The target is a DNA-deoxyinosine glycosylase from Erysipelotrichaceae, or possibly one domain of it. The site is a proline-rich loop near its amino terminus, together with neighbouring loop, strand and helix residues.

Target sequence: MVHKQEKVTHPFPPLCDSESRVLILGSFPSAVSREQGFYYANRTNRFWPVLSEVFEEEITDRAEFCHRHHLALWDVIASCTISGSSDASIHDAVPNPIADLVKDLPVKKIFTTGKLAYRLYERYIDCGIEVIGLPSTSSANARMSLEDLVSEYRKIRIYAEQKN

Starting design, a 90-residue minibinder: SEIERLMERLAEAMKRALKRNRMRLWFALYLMKKSLFAMLTLGEDEFTDEEEAFVAAEVRGLPGGGEEARRLYEEFRRILERFRRRARRR

Computed backbone of the complex, before any changes:
Amino acid sequence: MVHKQEKVTHPFPPLCDSESRVLILGSFPSAVSREQGFYYANRTNRFWPVLSEVFEEEITDRAEFCHRHHLALWDVIASCTISGSSDASIHDAVPNPIADLVKDLPVKKIFTTGKLAYRLYERYIDCGIEVIGLPSTSSANARMSLEDLVSEYRKIRIYAEQKN
Amino acid sequence: SEIERLMERLAEAMKRALKRNRMRLWFALYLMKKSLFAMLTLGEDEFTDEEEAFVAAEVRGLPGGGEEARRLYEEFRRILERFRRRARRR
Repeated sequence: MVHKQEKVTHPFPPLCDSESRVLILGSFPSAVSREQGFYYANRTNRFWPVLSEVFEEEITDRAEFCHRHHLALWDVIASCTISGSSDASIHDAVPNPIADLVKDLPVKKIFTTGKLAYRLYERYIDCGIEVIGLPSTSSANARMSLEDLVSEYRKIRIYAEQKN
Repeated sequence: SEIERLMERLAEAMKRALKRNRMRLWFALYLMKKSLFAMLTLGEDEFTDEEEAFVAAEVRGLPGGGEEARRLYEEFRRILERFRRRARRR
């Protein structure tokens, strides 16, 4: 079977503002997220339910929620080549300029969502801020329940609520 | 070089956009800078149709205070068009 190679780019800006304290990075946005132009848009992805539980509030406007809680979102990879049979296959990767973004923001902690994001971060990014790997919120990570994910993701709230 | 000078000006404009919480503008400026870097280091502009559409729309939509971004965009376009002409002749 012939696999079609496709070069894809991250089609939307980082979500952040001058008060962002925590940066959360996936590896590269899913096809659904790229089509909808926003982070973790696939309805089966547990990212938003997990954050709703962590922060103990219903999320009605995702961007406003992130701004209000000082959360920034982006992904490690700006562009890459994907084989036509799997969105998870990444090669010829070009990283986003994470160091340039965070050097002018009060970001004090970086989290990655899933092991691939963590490995890509370690490979491409060196910006002097501690990174903590979190488990994937994708439905493909069936090993972890919603409650397991909430327990791990509580770390985000700790750093988001720390002033300075 | 002309490319390096424009990259420096784009980087400075990115700092101002970030300080003003203008992240769509920041991203438009970044995409132009990334393309210039690709021209210098890879011999490819790597500026996709989707990126062109985003940058053009963002720059066109700026209020009257957007003259700097418009000038940077015009300079970028001139460099890009020249680069693509030379690449096609190969």

The structures, and the effect of each substitution, are computed predictions rather than measurements.

At the start, the binder's second helix lies across the site, with Met23, Trp26, Phe27 and Tyr30 against largely nonpolar target residues. Binder Leu18, in the first helix, meets target Asp104 and Leu105.

Round 1 tests N21S, in the loop between these helices. Binder Asn21 rests against target Asp17 and hydrogen-bonds to the backbone and side chain of Ser18. Predicted affinity after N21S stands about level with that of the starting design, which is retained. The serine still meets Asp17 but loses the hydrogen bonds, suggesting that they contribute little.

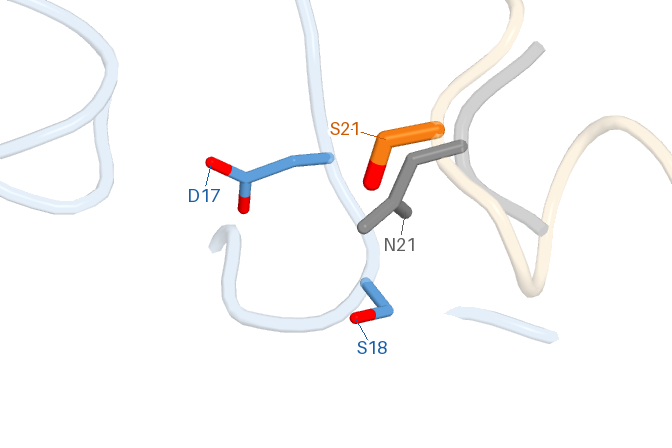
N21S beside target Asp17 and Ser18, with the old side chain gray, the new one orange and target residues blue. The close-ups each come from a single predicted structure, whose polar contacts are dashed; the discussion ignores those that don't recur across predictions.

Round 2 applies N21D to the same asparagine, beside target Asp17 and Ser18. Where N21D is made, modelled affinity is essentially preserved, and Asn21 stays. Aspartate, similar in shape, reproduces the contacts, and its charge appears to be tolerated.

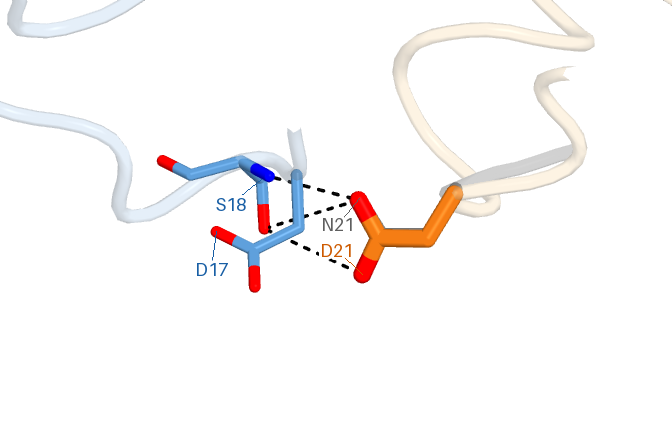
N21D beside target Asp17 and Ser18.

Round 3 makes R24Y in the second helix, where binder Arg24 only grazes target Pro13. The computed comparison with the starting design comes out about even, so Arg24 remains. The tyrosine settles against Pro13, and binder Tyr30 gains a hydrogen bond to target Asn96. Added contacts evidently need not add predicted affinity.

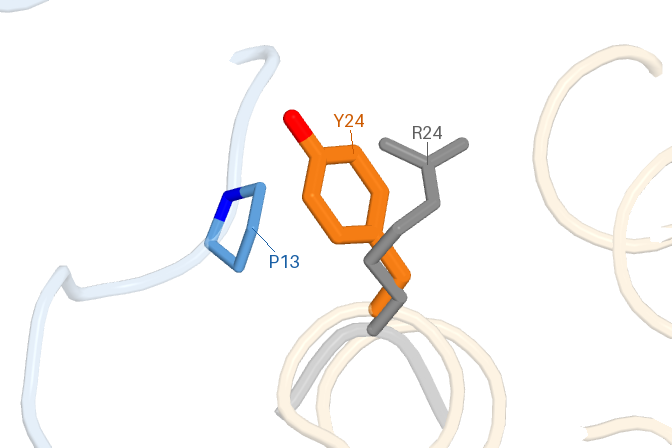
R24Y beside target Pro13.

Round 4 tests K19A in the first helix, where binder Lys19 has no lasting contact with the target. Given K19A, the binder is expected to bind better, and this becomes the best design so far. The alanine makes no lasting contact either, but binder Arg24, Phe27 and Leu31 gain packing against target Pro13, Trp74 and Pro11, respectively. The effect is presumably indirect, perhaps reflecting alanine's preference for helices.

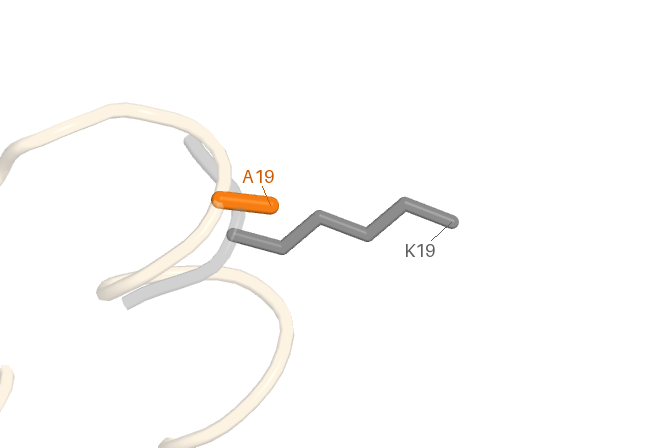
K19A, with no target residue close enough to be drawn.

Round 5 combines K15R and F27Y. Binder Lys15, in the first helix, brushes target Asp104, while Phe27 sits among target Pro11, Phe12, Pro13 and Trp74. By the model's reckoning, the variant is a far weaker binder than the best design so far, and it is discarded. Arg15 still only brushes Asp104. Tyr27 hydrogen-bonds to the backbone of target His10 but leaves Pro11 and Trp74, and binder Leu18, Arg24 and Leu31 also lose packing. This round alone cannot apportion the loss between the substitutions.

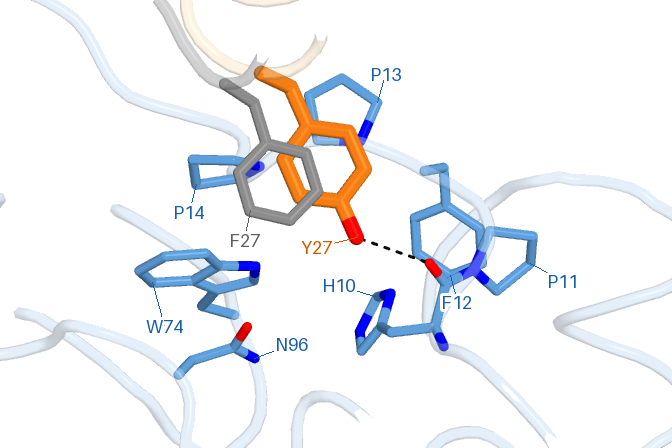
F27Y among target His10, Pro11, Phe12, Pro13, Pro14, Trp74 and Asn96.

Round 6 makes E51Y in the third helix, where binder Glu51 lightly touches target Pro11. The calculations indicate that E51Y disfavors complex formation, so it is dropped. The tyrosine reaches target Thr9, but the packing that arrived with K19A disappears. The bulky ring may nudge the second helix out of its fit.

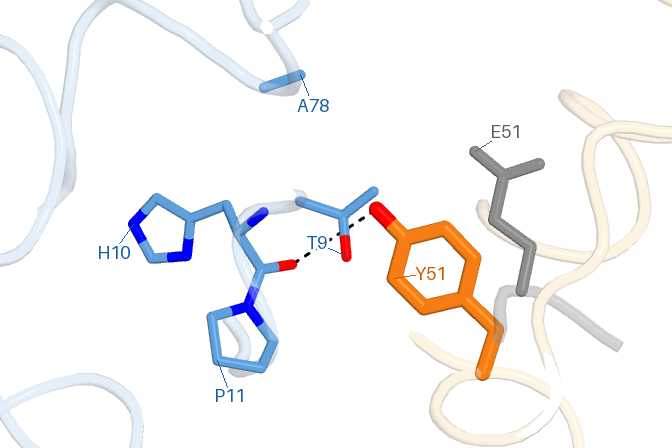
E51Y near target Thr9, His10, Pro11 and Ala78.

Round 7 tests F27Y alone, replacing the ring that lies against target Pro11, Phe12, Pro13 and Trp74. Predicted affinity stands far below that of the best design so far, and Phe27 stays. The tyrosine again bonds to the backbone of target His10, while it, Leu31 and Phe54 of the binder all lose target Pro11. F27Y thus suffices for a large loss in this background, possibly because satisfying its hydroxyl disturbs the surrounding packing.

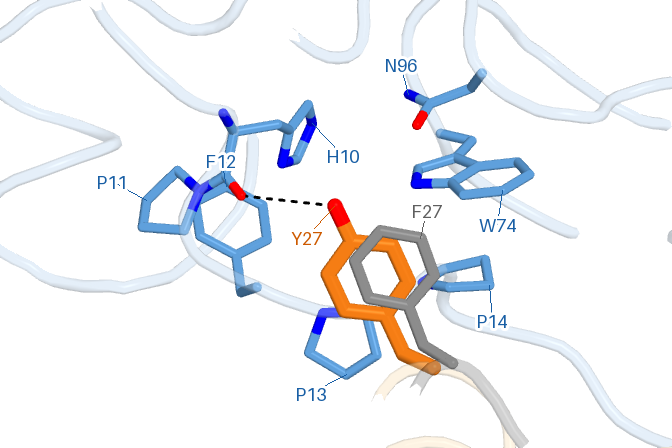
F27Y among target His10, Pro11, Phe12, Pro13, Pro14, Trp74 and Asn96.

Round 8 applies F27I to the same phenylalanine, between the target's proline-rich loop and Trp74. With this substitution, modelled affinity falls steeply, and it is not kept. Isoleucine reaches only target Pro13 and Pro14, the binder shifts, and its Leu31 and Phe54 leave target Pro11. A short, branched side chain probably cannot span the surface that a ring covers.

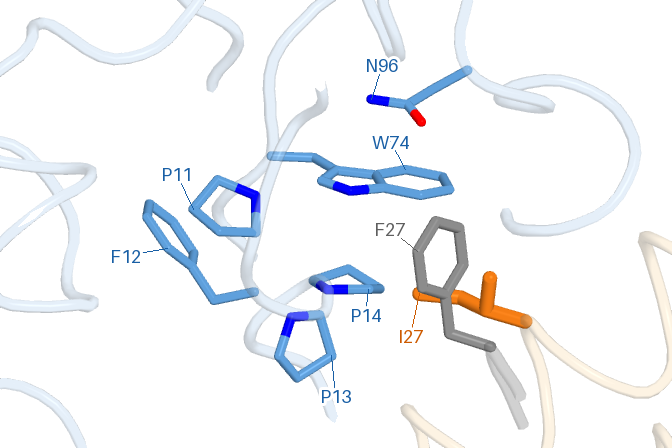
F27I among target Pro11, Phe12, Pro13, Pro14, Trp74 and Asn96.

Round 9 makes M23P near the start of the second helix, where binder Met23 contacts target Cys16. Set against the best design so far, the variant is predicted to bind better, so Pro23 is carried forward with Ala19. The proline meets target Pro14 as well as Cys16. Binder Leu18 trades target Asp104 for Leu101, and binder Trp26 gains Asp100, although some contacts with target Thr9 and Pro11 lapse. Proline is often accommodated in a helix's first turn, and its rigidity may help seat this one.

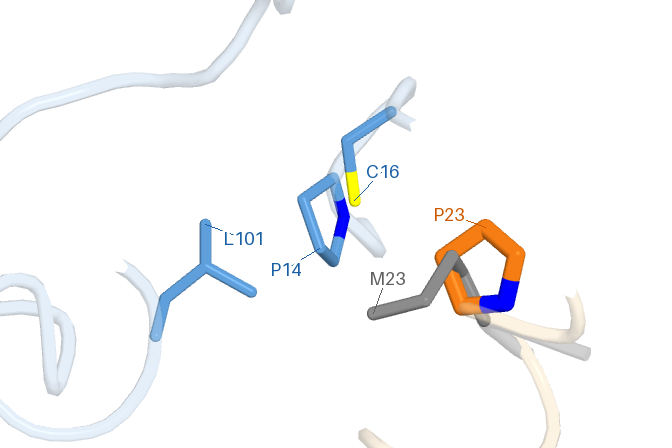
M23P beside target Pro14, Cys16 and Leu101.

Round 10 tests A11E in the first helix, where binder Ala11 makes no persistent target contact. If given A11E, the binder is expected to bind much as before, and Ala11 remains. The glutamate forms a salt bridge with target Lys103, but such pairs often gain little when water competes for both charges.

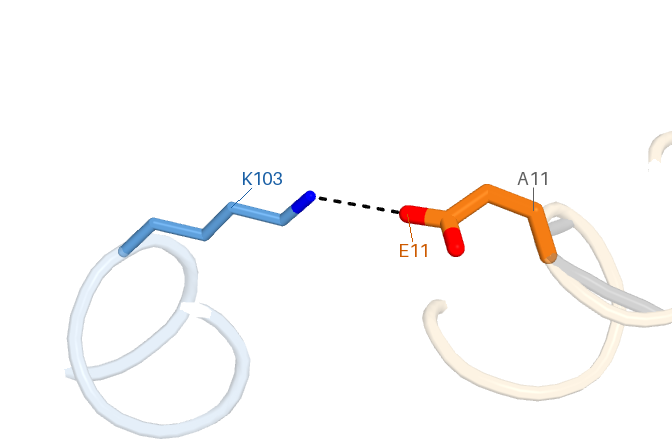
A11E beside target Lys103.

Round 11 makes L42E in the second helix, at a leucine with no stable hold on the target. By the model's reckoning, the variant is about as good a binder as the best design so far, which is unchanged. The glutamate does not engage the target either, which probably explains the result.

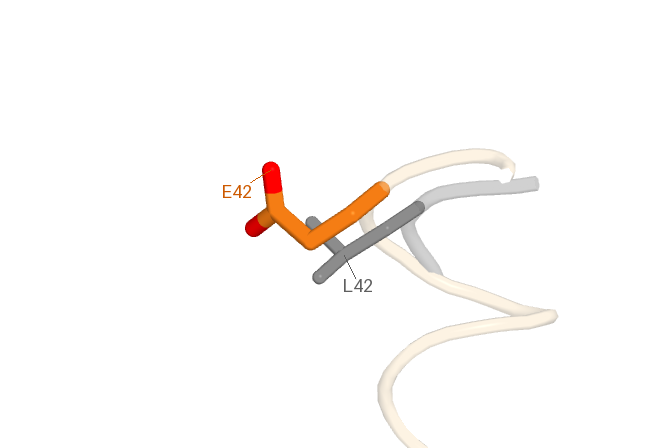
L42E, with no target residue close enough to be drawn.

Round 12 combines F27Y and E51M. Binder Phe27 now lies against target Pro11, Phe12, Pro13, Pro14 and Trp74, and Glu51 against target Pro11. The calculations indicate that the pair favors complex formation, and both substitutions join the best design so far. Tyr27 keeps all of the phenylalanine's packing and hydrogen-bonds to target Asn96, whereas in earlier rounds it bonded to His10. Met51 only skims Pro11, while binder Leu31 regains that proline and binder Glu50 bonds to target Thr9. Pro23, Met51 or both may let the hydroxyl find a partner without displacing the ring. Neither new substitution is tested alone in this background, so neither can take the credit.

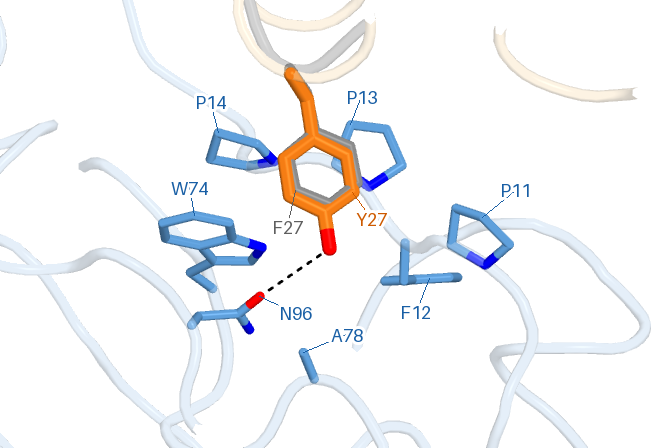
F27Y among target Pro11, Phe12, Pro13, Pro14, Trp74, Ala78 and Asn96.

Round 13 pairs M7R with N21S. Binder Met7, in the first helix, has no regular target contact, while Asn21 still meets target Asp17 and Ser18. Computed affinity stands roughly level with that of the best design so far, and neither substitution is kept. Arg7 finds no steady partner, and serine here preserves the hydrogen bonds to Ser18, so the interface seems little altered.

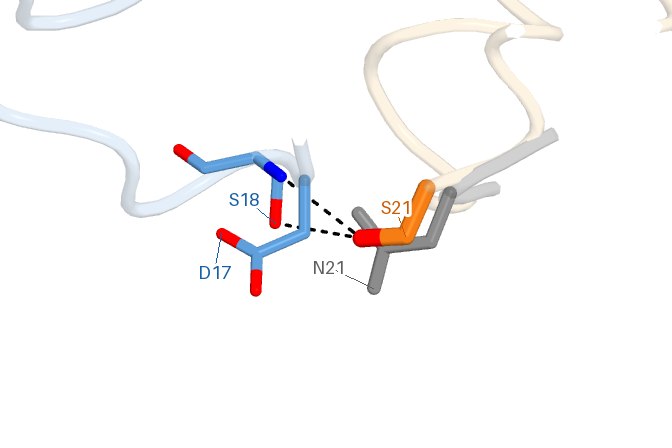
N21S beside target Asp17 and Ser18.

Round 14 returns to A11E, with binder Ala11 still lacking a steady target partner. Where it is made, predicted affinity is again about preserved, and alanine stays. The salt bridge to target Lys103 reappears, supporting the inference that it is worth little.

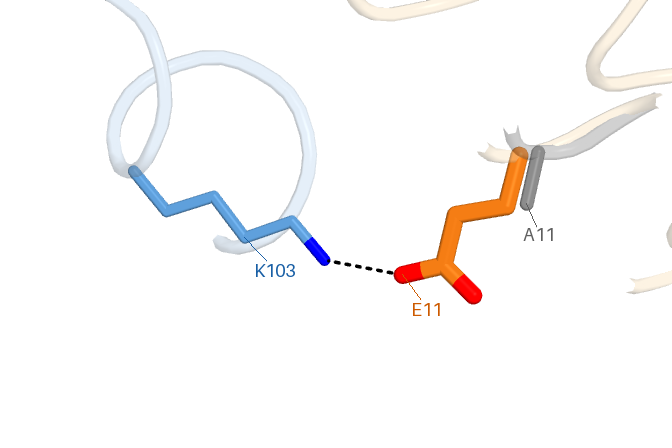
A11E beside target Lys103.

Round 15 tests W26Y in the second helix, where binder Trp26 spans target Pro14, Trp74, Pro97, Asp100 and Leu101. Compared with the best design so far, predicted binding is far worse, and Trp26 is retained. The model cannot place the variant reliably, so no new contacts can be described. The smaller ring plausibly fails to fill the space that tryptophan occupies.

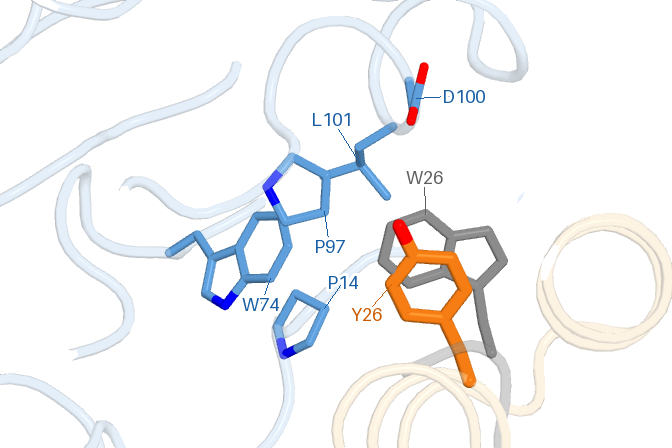
W26Y with target Pro14, Trp74, Pro97, Asp100 and Leu101.

Round 16 makes N21S alone, at the asparagine that touches target Asp17 and bonds to Ser18. Given this substitution, the binder is expected to bind about as well as before, so Asn21 stays. Serine maintains the same contacts, consistent with a position that accepts several small polar residues.

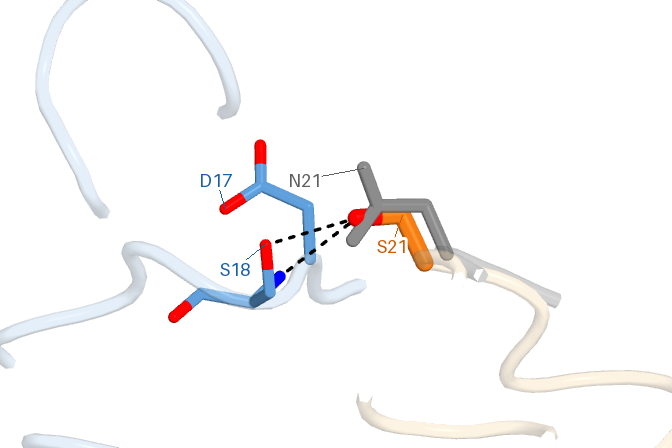
N21S beside target Asp17 and Ser18.

The best design overall is that of round 12, carrying K19A, M23P, F27Y and E51M. It is predicted to bind far better than the starting design, with a confidently modelled interface.

Final sequence: SEIERLMERLAEAMKRALARNRPRLWYALYLMKKSLFAMLTLGEDEFTDEMEAFVAAEVRGLPGGGEEARRLYEEFRRILERFRRRARRR

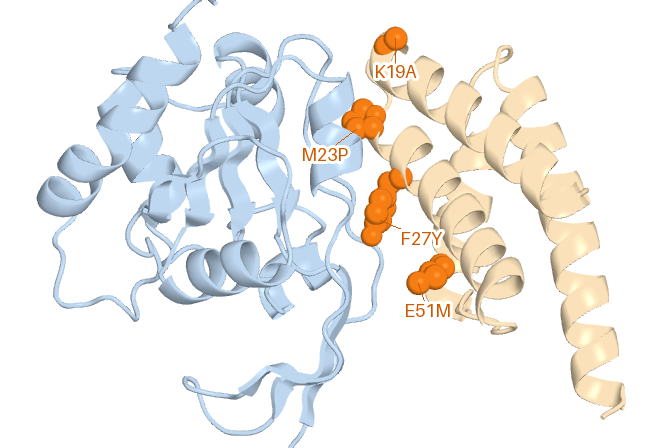
The final complex, with the target pale blue, the binder pale orange and the side chains that differ from the start as orange spheres.

Against this target, the predictions favor aromatic packing from the binder's second helix. Position 26 calls for tryptophan, reaching from target Pro14 and Trp74 to Leu101. Position 27 calls for a ring along target Pro11 to Pro14: phenylalanine serves, and tyrosine is favored only in the design with Pro23 and Met51, where it bonds to target Asn96. Binder Leu18, Arg24, Tyr30, Leu31, Glu50 and Phe54 surround this core. Alanine at 19 and proline at 23 appear to help it settle, while position 21 accepts asparagine, aspartate or serine.

The predictions argue against tyrosine at binder position 26, isoleucine at 27 and, in the background tested, tyrosine at 51. They show no clear gain from new charges at binder positions 7, 11 or 42, even when a salt bridge forms.